TolC is an outer membrane channel through which Gammaproteobacteria export drugs and toxins. The site considered here is mostly helical, a strip of hydrophobic side chains bordered by charged ones, chiefly arginines.

The target sequence, which may be only part of the protein: MDARNQARISREALAEIVGRPVKEKLNRIRDDAHLRVSAQSLENWVREGIALNPALKASESGVEAAGAALRSGKGGHYPTVSLNLSAQETNEGYNNSLAPRTDSYVAGVGVQVPLYSGGSTSARVRGLYQDQLAAEQELEAIRRRVVKEITSAYLTANSNGEKIDANRLALDSAKLSRVAAEKALTYGMVNAVDVLASVRNEFRARRDLLKTQYEFLSNVFTLNRWAGKPPAESVGSVNNWLSPGSPSQAAGVGSDY

The starting design, a 63-residue minibinder with two helices: SSPSERRKFEIYEQQIAALAALRRRVMEILRNAPGEEIDANWERAERDTLRILLRLTREIDAV

Predicted structure:
């Protein structure tokens, strides 16, 4: 077997592995980014969510609407006053067409006084009362959900921040181990399979760091969403951690990425 | 250094080059692959690189 031809074929196979990537993101997290939830306390996040969350506000309006419907239903026992205006033309030609044509204009004021209507008004009021209770129960369920989701996202994002620090240390250690293994290979102290294992460990460490960083961002977006922040402000709060879609951060200071 | 030792050193350099190409592929996988495909893309690249390294190891042994 010709070793020169195998080496060229091997390099061509590795070039094929690198292939043509499909870009789905313009920006990536900076290597030097310090990912933190804002200094604002959990209690302040919850307070903002209760005040600003759109689903909670919609449910509050639903309770108000149900209350208005109930008050209107109770008013069905009171008199109503109406004004009626009409204009019509009639032709009263019975069996002959000699009847004069008449125009009539009628203006009237009507007062409708509901007499006892049996049980139908009371049944409708009881139904409207049950609708109000259901709206109030839905509001409380949504309120509890807002508090739960904000609390979960806040605590998880802070936990992810601590994991990021640990994962950076693990990645640095894996890089040093890989560099040492490469040097040992040139001295014949280890074989190439041992060096491949060290590259695999570095890959796993970088993947774990990246996963945790994106989990942190996901929880920050969830926190902002449940707190009622507009999507544009949510993106703005994250932009400080992103690079402008450039690989320059990956090629930075002394990193053998 | 003997011709045999120089040939072995040349093959070691090719193994190092294959490992360097895999490291560059790591960056492409992590930057560009969808999250659910990252492990699959890595496993394929690792397997192909291992195949190359074992072939070169047999060449060293034949020297």
């Amino acid at each position: 077997m010709d070793a020169r031809n195998q080496a060229r074929i091997s390099r061509e196979a590795l070039a094929e592995i690198v292939g043509r990537p499909v870009k789905e993101k313009l920006n990536r997290i900076r290597d030097d980014a310090h990912l933190r939830v804002s200094a604002q306390s959990l209690e302040n996040w919850v307070r903002e969510g209760i005040a600003l969350n759109p689903a909670l506000k919609a449910s509050e309006s639903g309770v108000e609407a149900a209350g208005a419907a109930l008050r209107s239903g109770k008013g069905g026992h009171y008199p109503t006053v109406s004004l009626n205006l009409s204009a019509q033309e009639t032709n009263e030609g019975y069996n002959n067409s000699l009847a004069p044509r008449t125009d009539s204009y009628v203006a009237g004021v009507g007062v409708q006084v509901p007499l006892y209507s049996g049980g139908s008004t009371s049944a409708r009021v009881r139904g409207l009362y049950q609708d109000q209770l259901a709206a109030e129960q839905e509001l409380e369920a949504i309120r509890r959900r807002v508090v739960k989701e904000i609390t979960s996202a806040y605590l998880t994002a802070n936990s992810n921040g601590e994991k990021i620090d640990a994962n950076r240390l693990a990645l640095d250690s894996a890089k040093l181990s890989r560099v040492a293994a490469e040097k040992a290979l040139t001295y014949g102290m280890v074989n190439a399979v041992d060096v491949l294992a060290s590259v695999r460990n570095e890959f796993r460490a970088r993947r774990d760091l990246l996963k945790t960083q994106y989990e942190f961002l996901s929880n920050v977006f969830t926190l902002n969403r449940w707190a009622g922040k507009p999507p544009a402000e949510s993106v703005g709060s994250v932009n400080n951690w992103l690079s402008p879609g450039s690989p320059s951060q990956a090629a930075g200071v002394g990193s053998d990425y | 250094s003997s011709p045999s030792e120089r040939r072995k050193f040349e093959i070691y350099e090719q193994q190092i080059a294959a490992l360097a190409a895999l490291r560059r592929r790591v960056m492409e996988i992590l930057r560009n692959a969808p999250g659910e495909e990252i492990d699959a893309n890595w496993e394929r690249a690792e397997r192909d690189t291992l195949r190359i390294l074992l072939r070169l190891t047999r060449e060293i042994d034949a020297v």

Each step below mutates the best design so far, called the template, and is compared with it. All structures and outcomes come from computation, and none has been measured in the lab.

## Step 1: Glu59Ser

In the computational model, does Glu59Ser tighten or loosen the complex with TolC?

Prediction: It loosens the complex greatly.

Glu59, near the end of the binder's second helix, has no steady contact with the target, yet the serine variant cannot be placed on TolC with confidence. Serine is a poorer helix former, so the cost may lie in the binder's own fold.

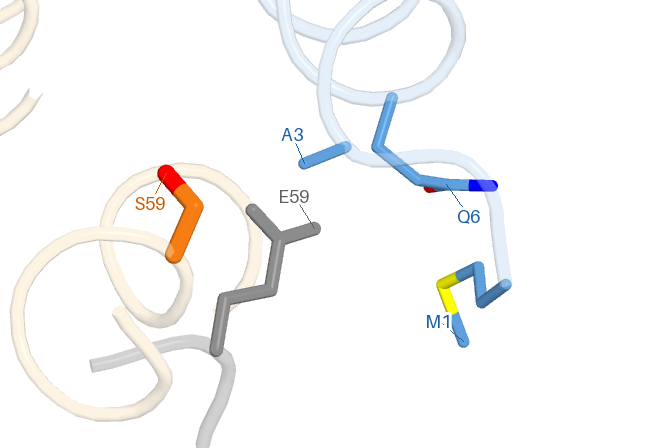
Glu59Ser laid onto the template's pose, with the old side chain gray, the new one orange, and target Met1, Ala3 and Gln6 blue. Here and below, any dashes link polar atoms that lie close in one sampled model; the text follows the consensus of the predictions, so the two can differ.

## Step 2: Glu59Ile

Does Glu59Ile favour binding or disfavour it?

Prediction: Disfavours it, strongly.

A hydrophobic side chain at the same position also leaves the binder's placement uncertain. Isoleucine branches close to the backbone, which may suit this helix less well than glutamate does.

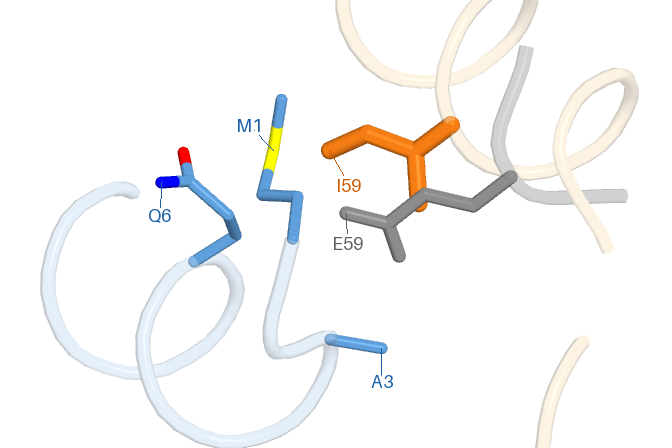
Glu59Ile on the template's pose, with target Met1, Ala3 and Gln6.

## Step 3: Ala18Asn

Does binding get worse or better with Ala18Asn?

Prediction: Much worse, most likely.

Ala18 sits in the binder's first helix without a regular partner on TolC, so no lost contact explains why the variant lacks a reliable fit. One plausible cause is that asparagine supports a helix far less well than alanine.

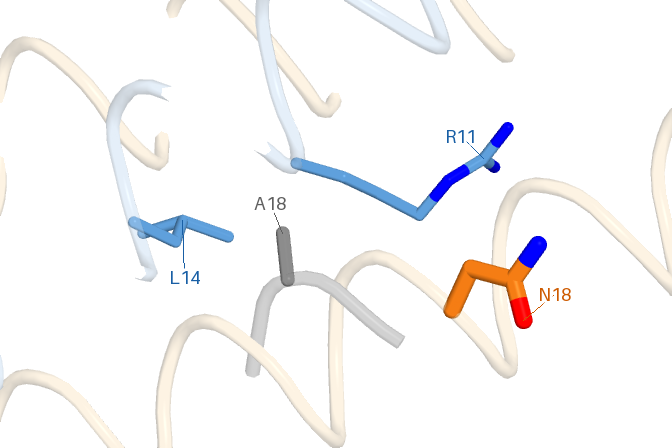
Ala18Asn on the template's pose, with target Arg11 and Leu14.

## Step 4: Thr49Asn

What happens to binding in the Thr49Asn variant?

Prediction: It likely drops sharply.

Thr49, in the binder's second helix, just grazes target Leu196. With asparagine, no clear arrangement emerges. Threonine's methyl group may be a better neighbour for that leucine than a polar amide, though so faint a contact is thin evidence.

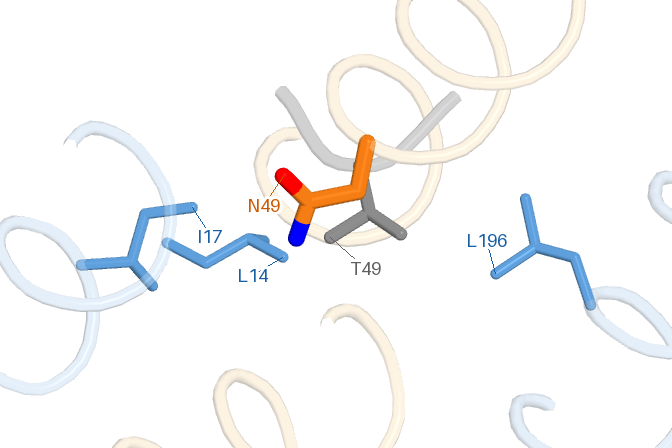
Thr49Asn on the template's pose, with target Leu14, Ile17 and Leu196.

## Step 5: Glu59Asp

Does Glu59Asp tighten or loosen the modelled complex?

Prediction: It loosens it considerably.

Aspartate keeps the negative charge, but the binder again has no dependable placement, so charge alone seems insufficient. All three replacements are shorter than glutamate and less favourable in a helix, which may be their shared problem.

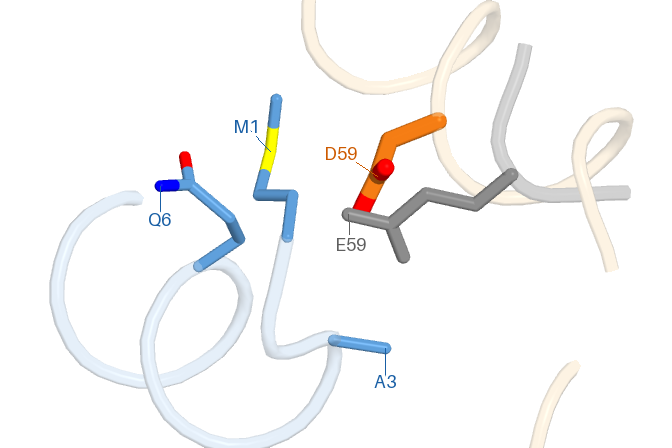
Glu59Asp on the template's pose, with target Met1, Ala3 and Gln6.

## Step 6: Leu53Gln

Is binding favoured or disfavoured by Leu53Gln?

Prediction: Heavily disfavoured.

Leu53, in the binder's second helix, rests against target Ala192 and Leu196. Glutamine is similar in size but polar, and these side chains offer it no hydrogen bonds. That mismatch probably explains why the variant finds no convincing fit.

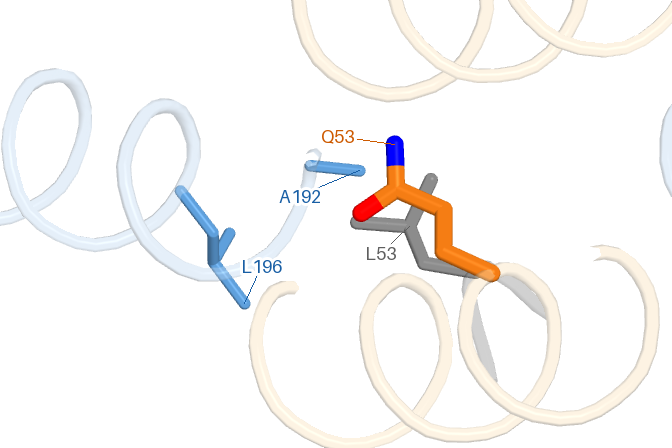
Leu53Gln on the template's pose, with target Ala192 and Leu196.

## Step 7: Ala45Lys

Is binding worse or better with Ala45Lys?

Prediction: Far worse, most likely.

Ala45, also in the binder's second helix, makes no lasting contact with TolC. A long, positively charged lysine here leaves the complex poorly defined, for reasons the contacts do not reveal.

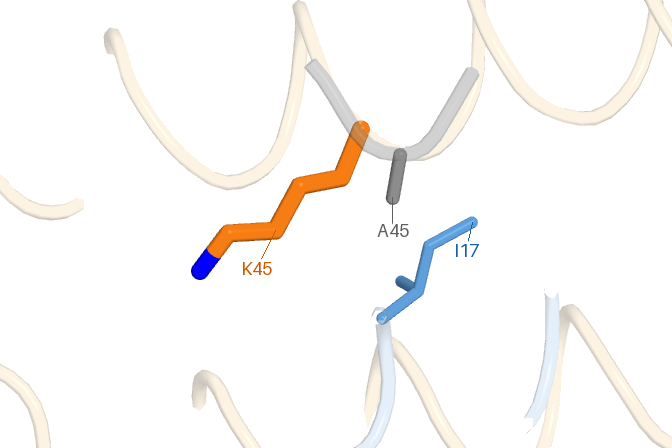
Ala45Lys on the template's pose, with target Ile17.

## Step 8: Gln15Met

What does Gln15Met do to binding?

Prediction: It likely goes down a long way.

Gln15, in the binder's first helix, leans on target Ala192. Methionine might seem a natural partner for alanine, but the variant cannot be positioned reliably. Glutamine's polar tip may matter, although it shows no hydrogen bond to the target.

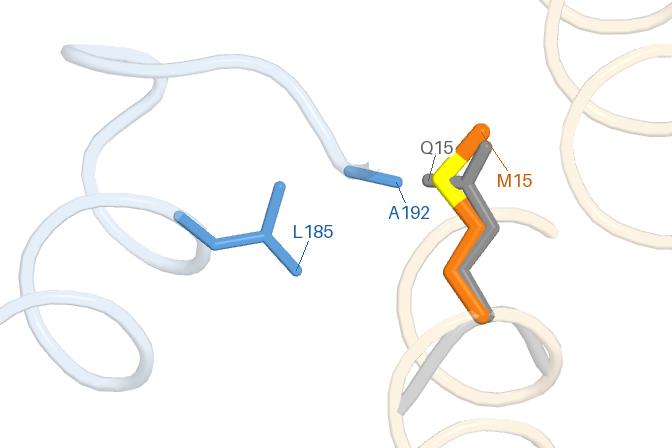
Gln15Met on the template's pose, with target Leu185 and Ala192.

## Step 9: Arg25Ser

In the model, is the complex tighter or looser with Arg25Ser?

Prediction: Much looser.

Arg25, in the binder's first helix, has no consistent target partner, yet serine leaves the binding arrangement in doubt. A less stable helix or the lost charge could be responsible. The starting design remains the template.

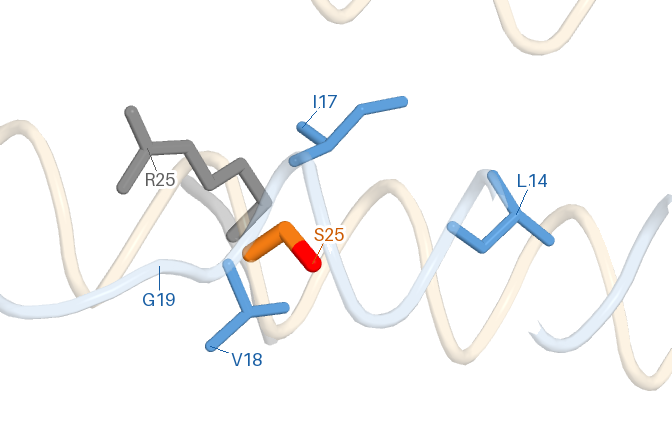
Arg25Ser on the template's pose, with target Leu14, Ile17, Val18 and Gly19.

## Step 10: Glu13Met

Does Glu13Met favour binding or disfavour it?

Prediction: Favours it.

Glu13, in the binder's first helix, has no steady hold on TolC, whereas methionine brushes target Thr186. An uncharged side chain may sit more comfortably by threonine's methyl group, though such a light touch hardly explains the whole gain. Glu13Met joins the template.

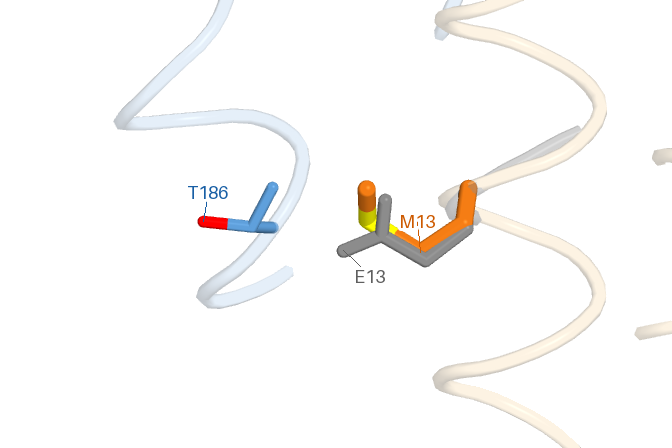
Glu13Met and target Thr186, with the old binder laid onto the new pose.

## Step 11: Ala33His

Does Ala33His make binding worse or better?

Prediction: Much worse, in all likelihood.

Ala33 lies in the loop between the binder's helices, with no persistent target contact. The histidine variant has no trustworthy placement, perhaps because the bulkier ring disturbs the turn. The template keeps alanine.

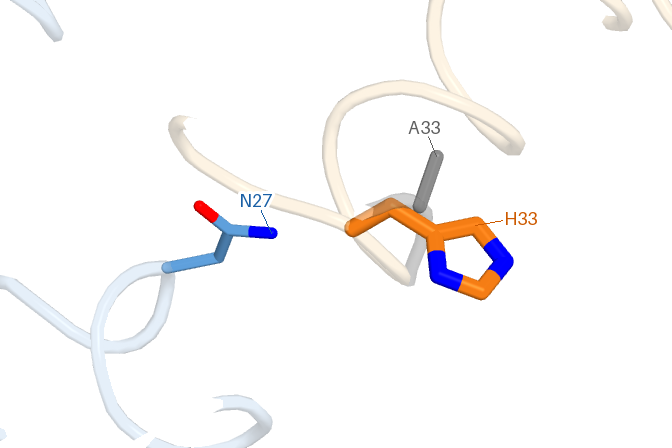
Ala33His on the template's pose, with target Asn27.

## Step 12: Ile16Leu

What happens to binding with Ile16Leu?

Prediction: It likely goes up.

Ile16, in the binder's first helix, lies against target Leu185. Leucine keeps that contact and also reaches target Glu182. Elsewhere, binder Ile38 gains contact with target Arg207, while binder Arg31 loses a backbone hydrogen bond to target Asn27.

The two side chains are isomers, so shape is the probable cause: leucine branches farther out, which changes its reach and suits a helix better. Ile16Leu is carried forward.

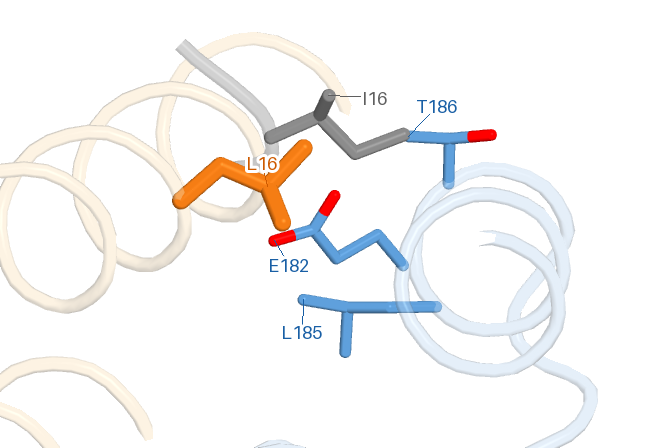
Ile16Leu with target Glu182, Leu185 and Thr186.

## Step 13: Leu30Arg

Does Leu30Arg tighten or loosen the computed complex?

Prediction: It loosens it severely.

Leu30, late in the binder's first helix, nestles among target Arg206, Arg207 and Leu210. Leucine can lie along the hydrocarbon stems of those arginines, whereas another arginine would probably be repelled. The variant yields no credible fit, and leucine stays.

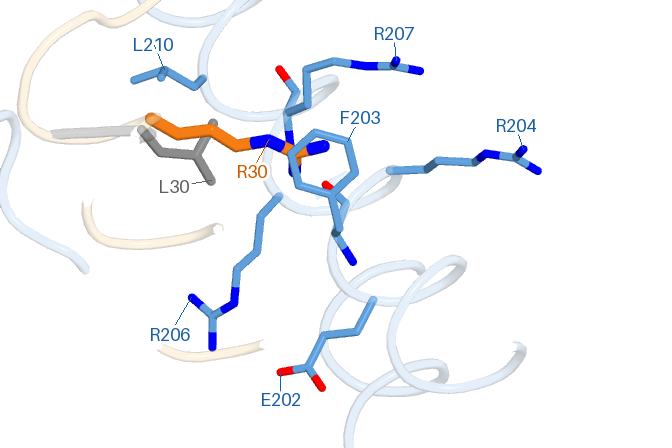
Leu30Arg on the template's pose, with target residues including Phe203, Arg206, Arg207 and Leu210.

## Step 14: Tyr12Gln

Does Tyr12Gln favour or disfavour binding?

Prediction: Neither, it seems.

Tyr12, in the binder's first helix, rests on target Leu185 and Thr186. Glutamine trades this for a hydrogen bond to the backbone of Leu185. Meanwhile, binder Glu36 gains packing and a backbone hydrogen bond with target Arg4, and binder Ile38 loses touch with target Arg207. The gains and losses appear to cancel, and the template keeps tyrosine.

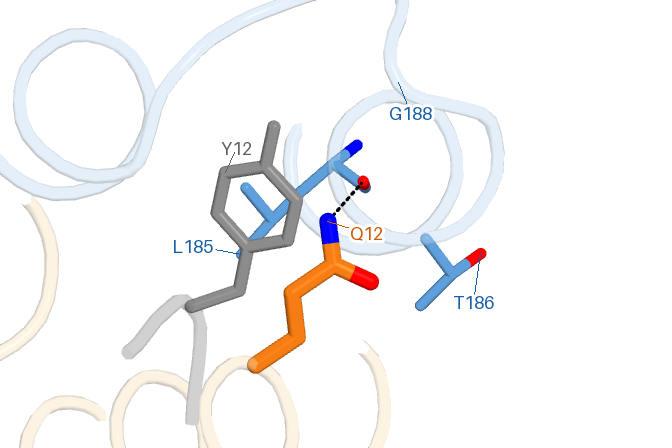
Tyr12Gln with target Leu185, Thr186 and Gly188.

## Step 15: Val26Gly

Does binding get worse or better with Val26Gly?

Prediction: Better, most likely.

Val26, in the binder's first helix, presses against target Phe203, which glycine only skims. Binder Glu46 gains packing against target Arg200, while binder Trp42 loses contact with target Val199.

Glycine usually costs both packing and helix stability, so the local contacts do not explain the gain. Removing the side chain may let the helices settle differently on TolC. The mutation is kept.

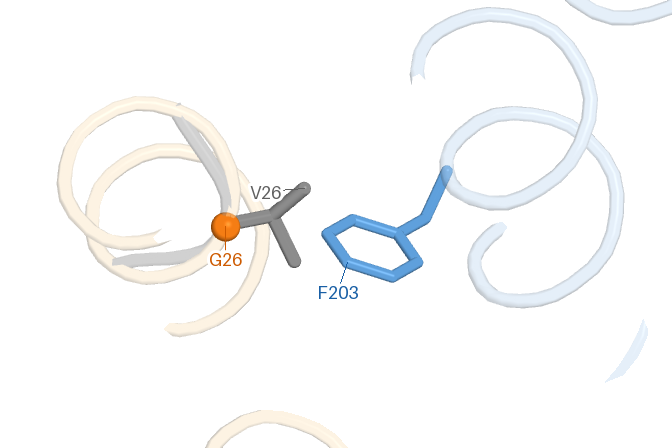
Val26Gly and target Phe203, with the old binder laid onto the new pose.

## The resulting design

The best design is Glu13Met/Ile16Leu/Val26Gly. It is predicted to bind far better than the starting design, and its interface is modelled with confidence.

Its sequence: SSPSERRKFEIYMQQLAALAALRRRGMEILRNAPGEEIDANWERAERDTLRILLRLTREIDAV

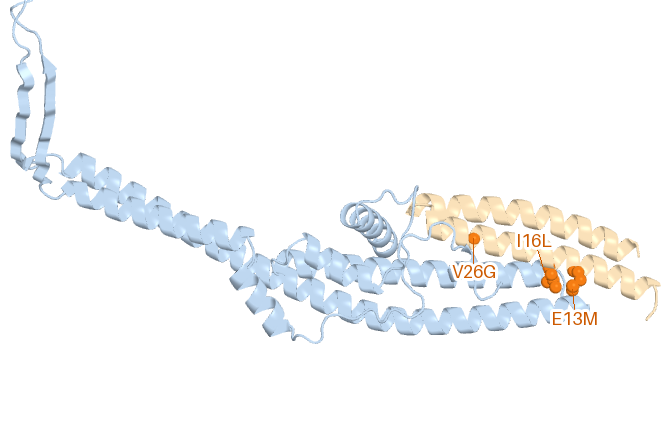
The whole complex, with TolC pale blue, the binder pale orange and the Glu13Met/Ile16Leu/Val26Gly positions as orange spheres.

## What TolC wants from a binder

The predictions favour a hydrophobic face spread across both binder helices. Leucines at 19, 22, 50 and 53 cover the target strip of Ala192, Val195, Leu196 and Val199, while binder Leu30, Ile38 and Trp42 surround target Phe203. Salt bridges flank this face, joining binder Arg23, Asp39 and Glu46 to target Glu182, Arg207 and Arg200, respectively. Of these binder positions, only 30 and 53 are tested by mutation; the other roles are read from the modelled structure.

Near target Leu185 and Thr186, the predictions prefer leucine over isoleucine at binder position 16 and methionine over glutamate at 13, and they accept either tyrosine or glutamine at 12. Beside target Phe203, they prefer glycine over valine at 26.

They argue against a positive charge at binder position 30, a polar amide at 49 or 53, and methionine at 15. They also favour keeping the binder's Ala18, Arg25, Ala33, Ala45 and Glu59: none makes a steady contact with TolC, yet every replacement tried there is predicted to bind far worse.